# A nanobody against an FeS cluster biogenesis domain

The starting design was a 119-residue nanobody directed at an FeS cluster biogenesis domain-containing protein from Gammaproteobacteria. All structures and binding effects described here came from computation, and none was measured in a laboratory.

Target sequence: MITVSPAAAEQIRKSAEETDAEGMCLRVAARVTPDEALDYGMGFDDPRDDDLRNTSEGIDIVVAPSSADLLHGTHIDYVQLETGEYNFIFQNPNDPAQKPIKE

Starting nanobody: QVKLQESGGGLVQPGESLTLSCAVSVRFFPFYSLGWYRQAPGKQREMVASITISGTTNYLDSVKGRFTVSRDNTKNTVKLQMNSLKPEDTAIYYCNADNSVLRPGNEYWGQGTQVTVSS

Modelled complex:
Amino acid sequence: MITVSPAAAEQIRKSAEETDAEGMCLRVAARVTPDEALDYGMGFDDPRDDDLRNTSEGIDIVVAPSSADLLHGTHIDYVQLETGEYNFIFQNPNDPAQKPIKE
Amino acid sequence: QVKLQESGGGLVQPGESLTLSCAVSVRFFPFYSLGWYRQAPGKQREMVASITISGTTNYLDSVKGRFTVSRDNTKNTVKLQMNSLKPEDTAIYYCNADNSVLRPGNEYWGQGTQVTVSS
Repeated sequence: MITVSPAAAEQIRKSAEETDAEGMCLRVAARVTPDEALDYGMGFDDPRDDDLRNTSEGIDIVVAPSSADLLHGTHIDYVQLETGEYNFIFQNPNDPAQKPIKE
Repeated sequence: QVKLQESGGGLVQPGESLTLSCAVSVRFFPFYSLGWYRQAPGKQREMVASITISGTTNYLDSVKGRFTVSRDNTKNTVKLQMNSLKPEDTAIYYCNADNSVLRPGNEYWGQGTQVTVSS
């Protein structure tokens, strides 16, 4: 199950309006890099029969089976970085680059 | 229609600076990882700097501390600030936008801009 913050959902809806993708699902994908971190991808797409699907903050989210284990429990936020720019952040316990806080 | 247009290249002296800019006309620009690559004559294209959709940056070791990549999701641009330029930085610099994690082949390249560092 993937969740989005209210701020992320607002930005996703704005992006959908700007690109005539209203009513489409948000597809989230992940891939293991050679450095053993994760690359993330997002985009608007139609659901497929074998997708895992859930809704968070009014966003219909779909994940292909190949990404499901990599993305399980991911929370997507939209935050202001120290540079002042706003970016999507993937808070994902399965990402090796996101070192567990527990010692 | 996807277009990536680099600008800011040119001829400079060693130690000078240049700012490369790339205007990226992809749909959903905030969903793309962006990068700068370079290729000198007779050499393989190499990644110089990249910036993920989350804003995480990576650099080729030989340019760390001298080059800075940034993105502006409101202007759909990615920039490369190149300081303390050296003759070995001479190359064609290419802008890249990549969302191939979502769909294979969803990657786009600019036409390149020449950077030449010499007297």

Residues are numbered sequentially along each chain, not by an antibody scheme. The nanobody lay across the target's strands, with CDR1 reaching a helix. In that loop, R27 hydrogen-bonded to the backbone of target T19, while F28 and F31 covered a largely hydrophobic patch including target M42, F44 and F88. In CDR2, I53 rested against target Y40 and F90. CDR3 laid V101 and L102 on the strands, and the nanobody's S54, N73 and N99 made hydrogen bonds to the target's backbone.

Each candidate carried one replacement in the nanobody and was compared with the template, meaning the best design up to that point.

## CDR3 on the strands

The first candidate, L102V, was predicted to bind about as well as the template, which was retained. Leucine had lain against target R27 and M42, and valine kept both while also touching G41. The shorter hydrophobic side chain apparently covered this surface adequately.

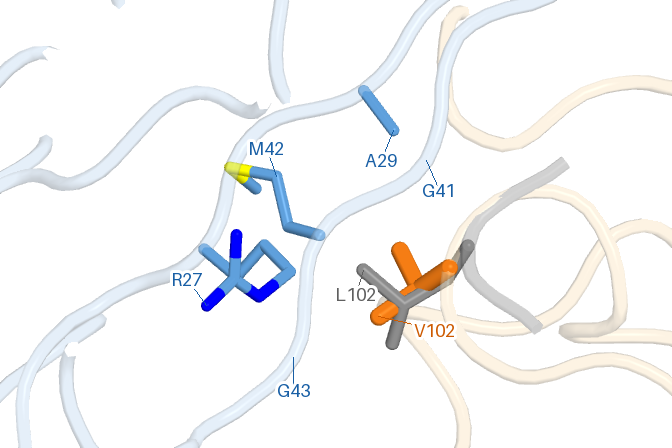
L102V beside target R27, G41 and M42, with the old side chain in gray, the new one in orange and target residues in blue. The close-ups each come from a single predicted structure, whose polar contacts are dashed; the text follows the consensus of the predictions, so the two can differ.

S100H also left predicted binding essentially unchanged and was not kept. Serine's hydrogen bond to target R31 gave way to a histidine that only grazed R31 and D39. Elsewhere, the nanobody's S54 lost its backbone bond while P30, I53 and N73 gained contacts, so gains and losses may have cancelled.

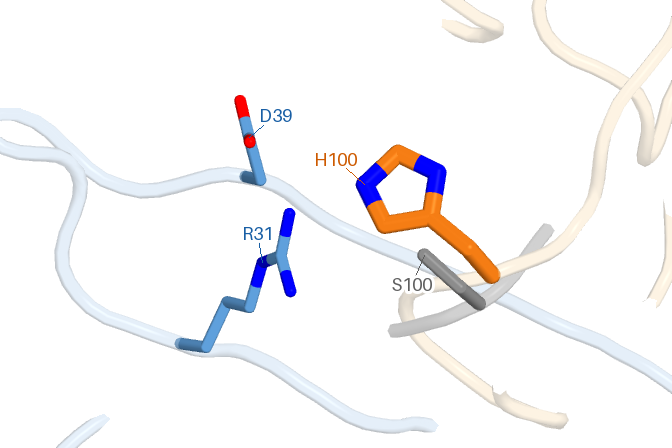
S100H near target R31 and D39.

With S100K, the nanobody was predicted to bind worse. It took a different pose, in which lysine lay against target T19 and the bond to R31 was gone. A positive charge would be an awkward neighbour for that arginine, which may explain why lysine was disruptive where the usually neutral histidine was tolerated.

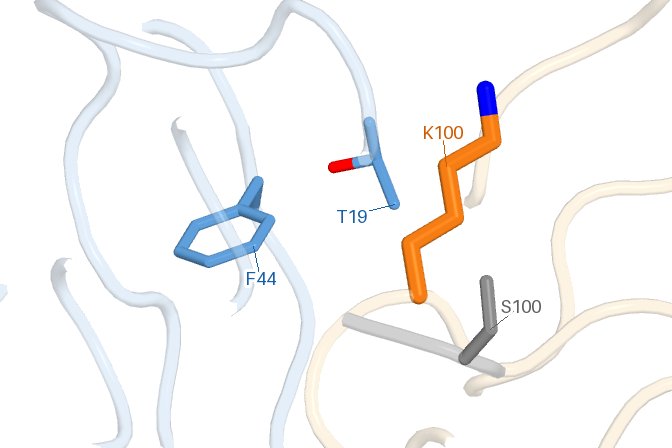
S100K with target T19 and F44, the old binder laid onto the new pose.

## CDR2 and CDR3 around the target's Y40–G43 strand

The I53L candidate was predicted to bind better and became the template. Like isoleucine, leucine sat against target Y40 and F90 and hydrogen-bonded through its backbone to N87. The nanobody's P30 gained contact with target F88, while S100 lost its bond to R31. The unchanged partners at position 53 leave the gain unexplained, though leucine branches farther from the backbone and may have fitted the aromatic rings more comfortably.

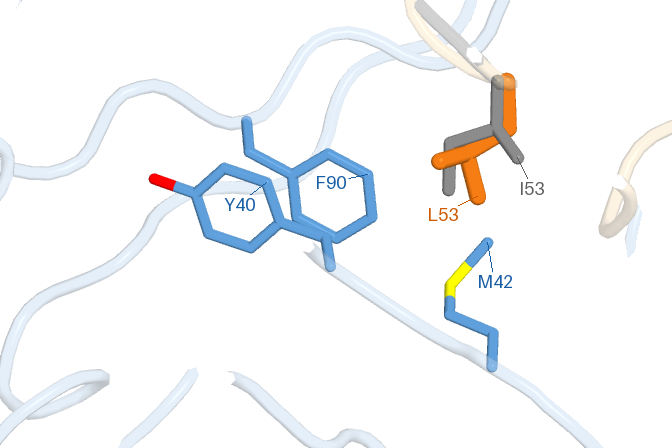
I53L among target Y40, M42 and F90.

For L102F, predicted binding stayed level, and leucine remained. The ring kept the contacts leucine now made with target R27, M42 and G43, and added G41. Together with the valine result, this suggested a site that accepts hydrophobic side chains of quite different sizes.

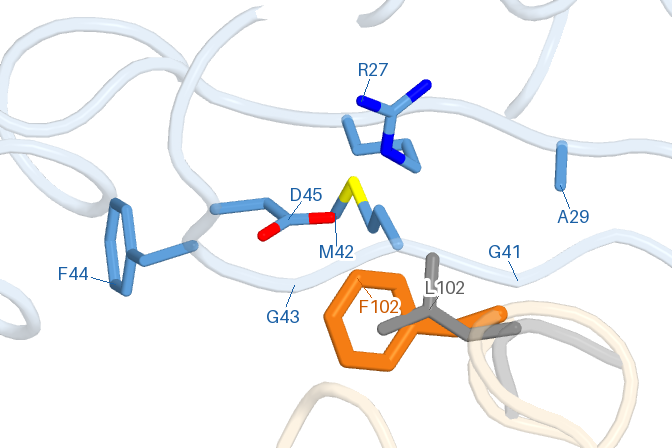
L102F with target R27 and the stretch from G41 to D45.

Next came L53W, which was predicted to bind worse. Tryptophan kept leucine's partners, reached target F88 and hydrogen-bonded to the backbone of Y40, and the nanobody's R103 gained a salt bridge with target D45. However, the nanobody's P30 left target F88, its F31 left L26, and S54 lost its backbone bond. The bulky indole probably made its new contacts at its neighbours' expense.

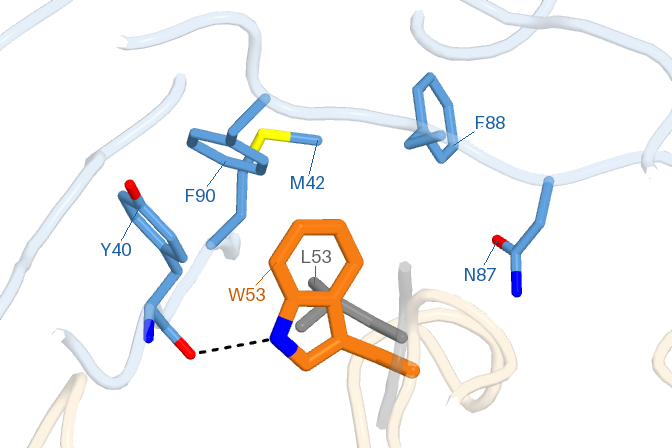
L53W among target Y40, M42, N87, F88 and F90.

## The hydrophobic patch and its borders

The F31D candidate was predicted to bind far worse. Phenylalanine had touched target L26, M42, G43, F44 and F88, whereas with aspartate the complex could not be modelled with confidence. There were thus no reliable new contacts to inspect, but burying a carboxylate on so nonpolar a surface would be costly.

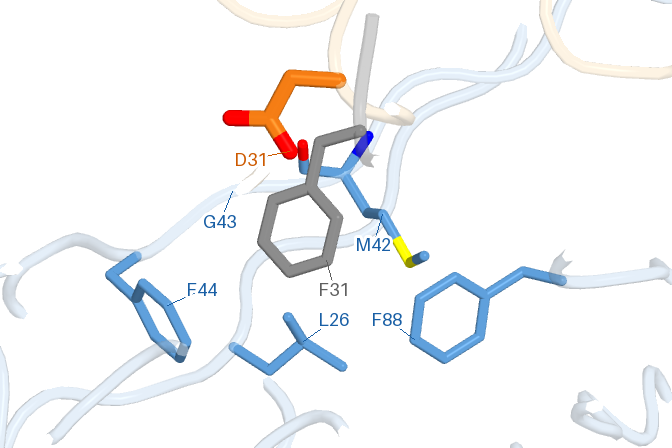
F31D with target L26, M42, G43, F44 and F88.

R27Q, also in CDR1, was predicted to weaken binding. Glutamine still lay against target T19 but lost arginine's hydrogen bond to its backbone. Although glutamine can donate hydrogen bonds, it may have lacked the reach to make this one.

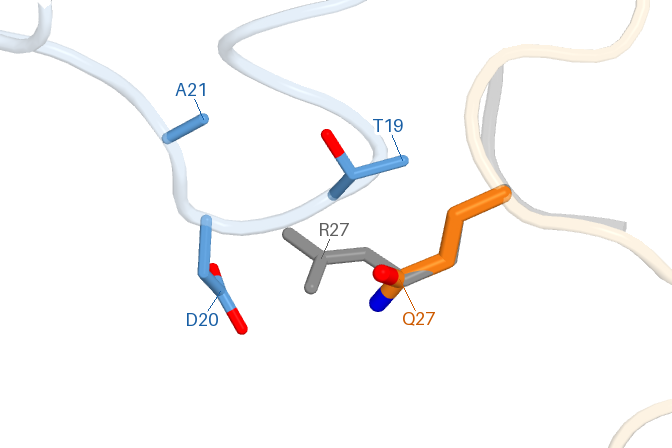
R27Q beside target T19, D20 and A21.

In CDR3, V101L was predicted to bind much worse. Valine had nestled among target A29, A30, R31, D39, Y40 and G41, and leucine kept all but G41. The nanobody's L53 gained contact with target M42, but S54 lost its backbone bond. Such modest changes do not fully explain so large a drop; the longer side chain may have been unable to settle into a shallow hollow.

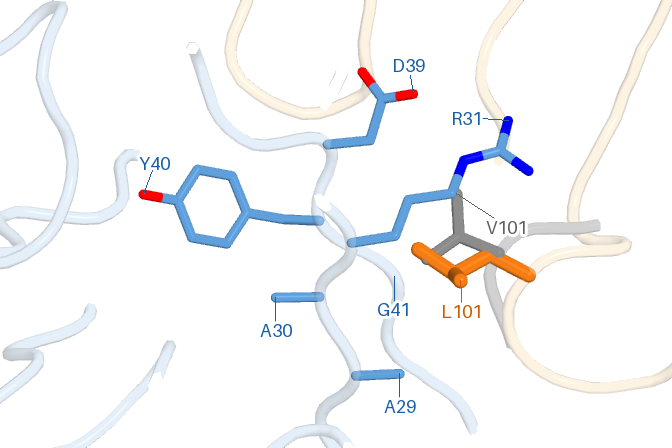
V101L against target A29–R31 and D39–G41.

The F31A candidate was predicted to bind better and took over as the template. Of phenylalanine's partners, alanine kept only target M42. The nanobody's F28, however, gave up target T19 and gained M42, G43 and F88, taking over much of the vacated surface. Removing one ring seems to have let the other seat more fully. Unlike aspartate, alanine made that room without bringing a charge to the patch.

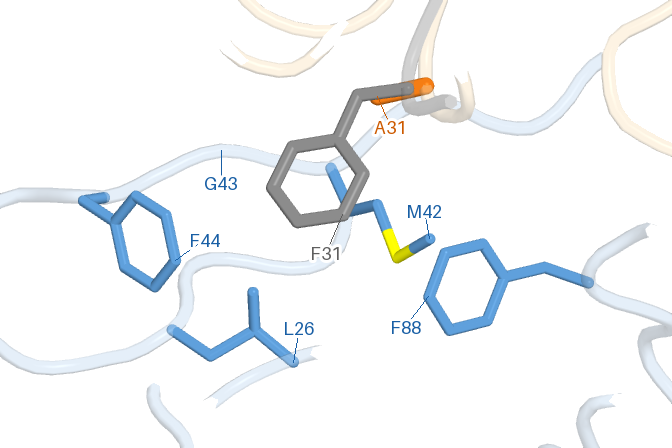
F31A with target L26, M42, G43, F44 and F88.

In CDR2, L53S was predicted to bind far worse. Serine preserved the backbone bond to target N87 but no longer reached Y40 or F90. The nanobody also lost the S54 backbone bond and a contact between D72 and target E85, and its R103 came close to the like-charged target R48. A small polar side chain probably left the aromatic pair poorly covered.

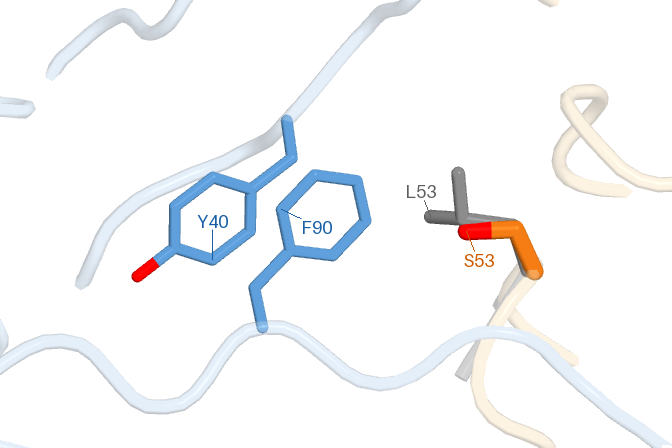
L53S near target Y40 and F90.

## CDR1 between helix and strands

With P30L, the nanobody was predicted to bind far better, and this candidate became the template. Proline had touched only target F88, while leucine extended to Y78 and to Q11 on the helix. In the framework, N73 gained a backbone hydrogen bond to target E85 as D72 lost its contact there. Leucine likely filled space that proline could not reach, and releasing proline's constraint on the loop may also have helped.

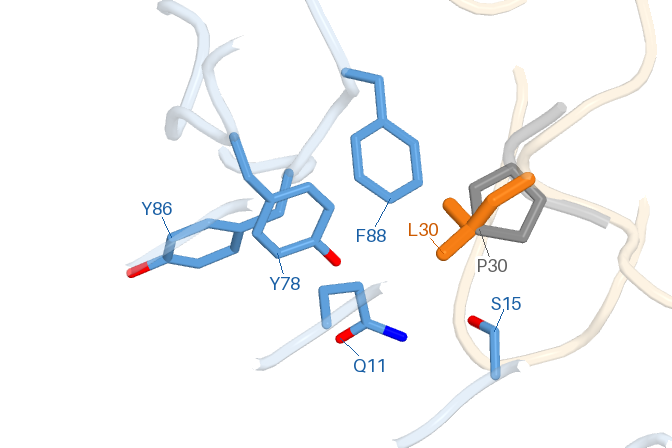
P30L among target Q11, S15, Y78, Y86 and F88.

The R27I candidate was predicted to bind worse. Isoleucine cannot donate a side-chain hydrogen bond, and it merely brushed target T19. The nanobody's F28, L53 and S54 also lost contact with target M42, Y40 and I89, respectively. As with glutamine, losing arginine's bond to the T19 backbone was a plausible cause.

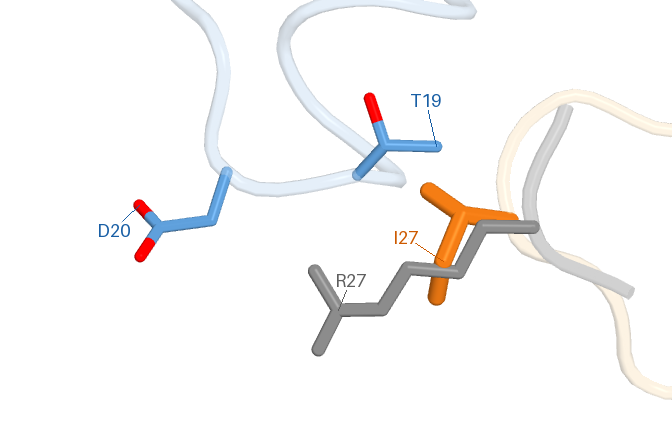
R27I beside target T19 and D20.

Binding was predicted to be much worse with F28V. Phenylalanine had spanned target S15, M42, G43, F44 and F88, and the valine variant could not be placed reliably. With position 31 already reduced to alanine, valine was presumably too small to hold the patch.

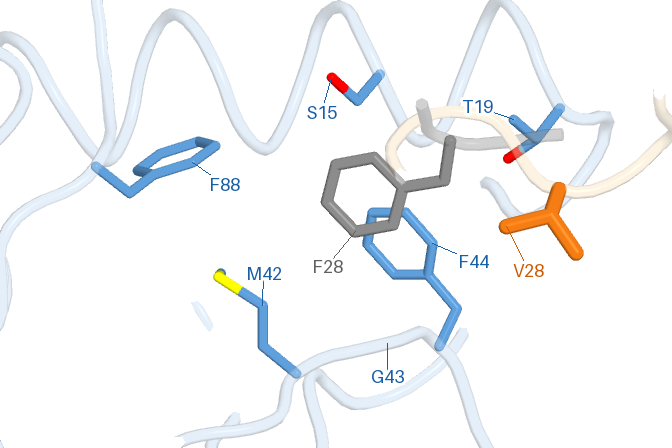
F28V with target S15, T19, M42, G43, F44 and F88, the variant laid onto the earlier design's pose.

## CDR3 and CDR2 beside the target's M42

The N99Y candidate was predicted to bind far worse. Asparagine had hydrogen-bonded to the backbone of target M42, whereas tyrosine found no consistent partner and the pose shifted. The nanobody's F29 and Y32 picked up target F44 and R31, respectively, but F28 lost M42 and L30 lost Q11 and Y78. The compact amide had probably helped hold the loops in register.

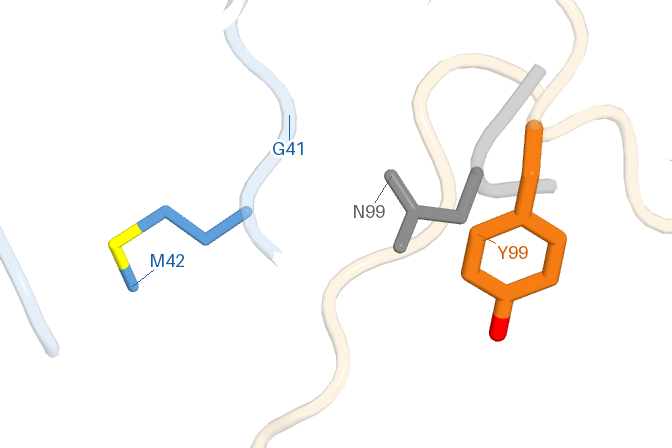
N99Y near target G41 and M42.

L53S, tried again now that the template carried L30, was predicted to bind worse. Serine retained the backbone bond to target N87 but gave up leucine's contacts with Y40, M42 and F90. A new salt bridge between the nanobody's R27 and target D20 apparently could not compensate.

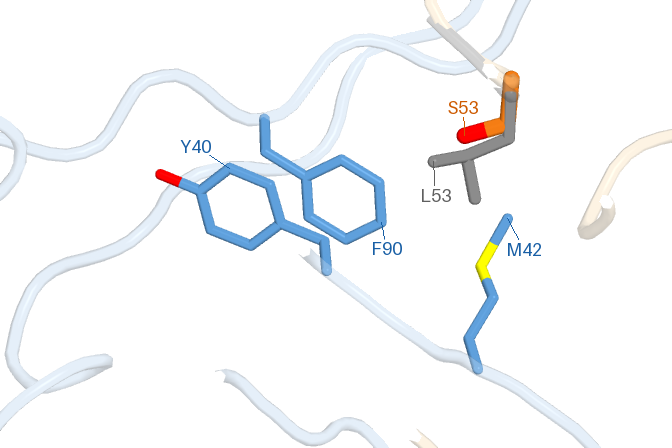
L53S near target Y40, M42 and F90.

## The complex as a whole

The best design carried I53L, F31A and P30L. It was predicted to bind far better than the starting nanobody, and its interface was modelled with confidence.

Final nanobody: QVKLQESGGGLVQPGESLTLSCAVSVRFFLAYSLGWYRQAPGKQREMVASITLSGTTNYLDSVKGRFTVSRDNTKNTVKLQMNSLKPEDTAIYYCNADNSVLRPGNEYWGQGTQVTVSS

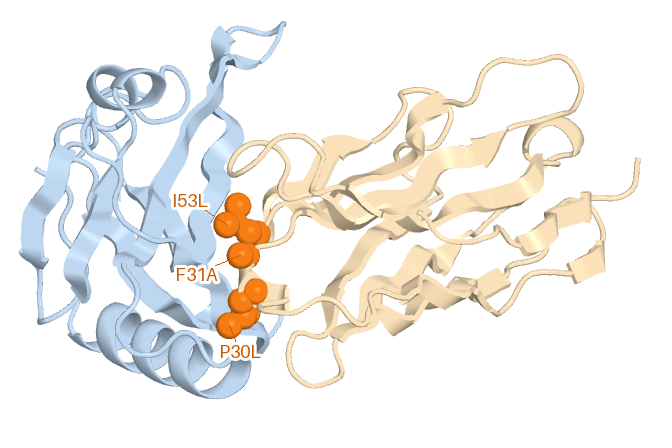
The final complex, with the target in pale blue, the nanobody in pale orange and the side chains that differ from the start as orange spheres.

The predictions favored well-fitted hydrophobic cover of the target's strands. In CDR1, that meant a phenylalanine at 28 over target M42, F44 and F88, a small uncharged residue at 31 to leave it room, and leucine at 30 reaching target Q11, Y78 and F88. Against target Y40 and F90, position 53 did best with leucine, ahead of isoleucine, bulky tryptophan and small, polar serine. Position 101 preferred compact valine to leucine, while 102 accepted valine, leucine or phenylalanine.

Around that core, the predictions favored keeping the nanobody's R27 and N99, which hydrogen-bonded to the target's backbone at T19 and M42. They disfavored aspartate at 31, lysine at 100, a small side chain at 28, and extra bulk at 53, 99 or 101, even where it brought new contacts.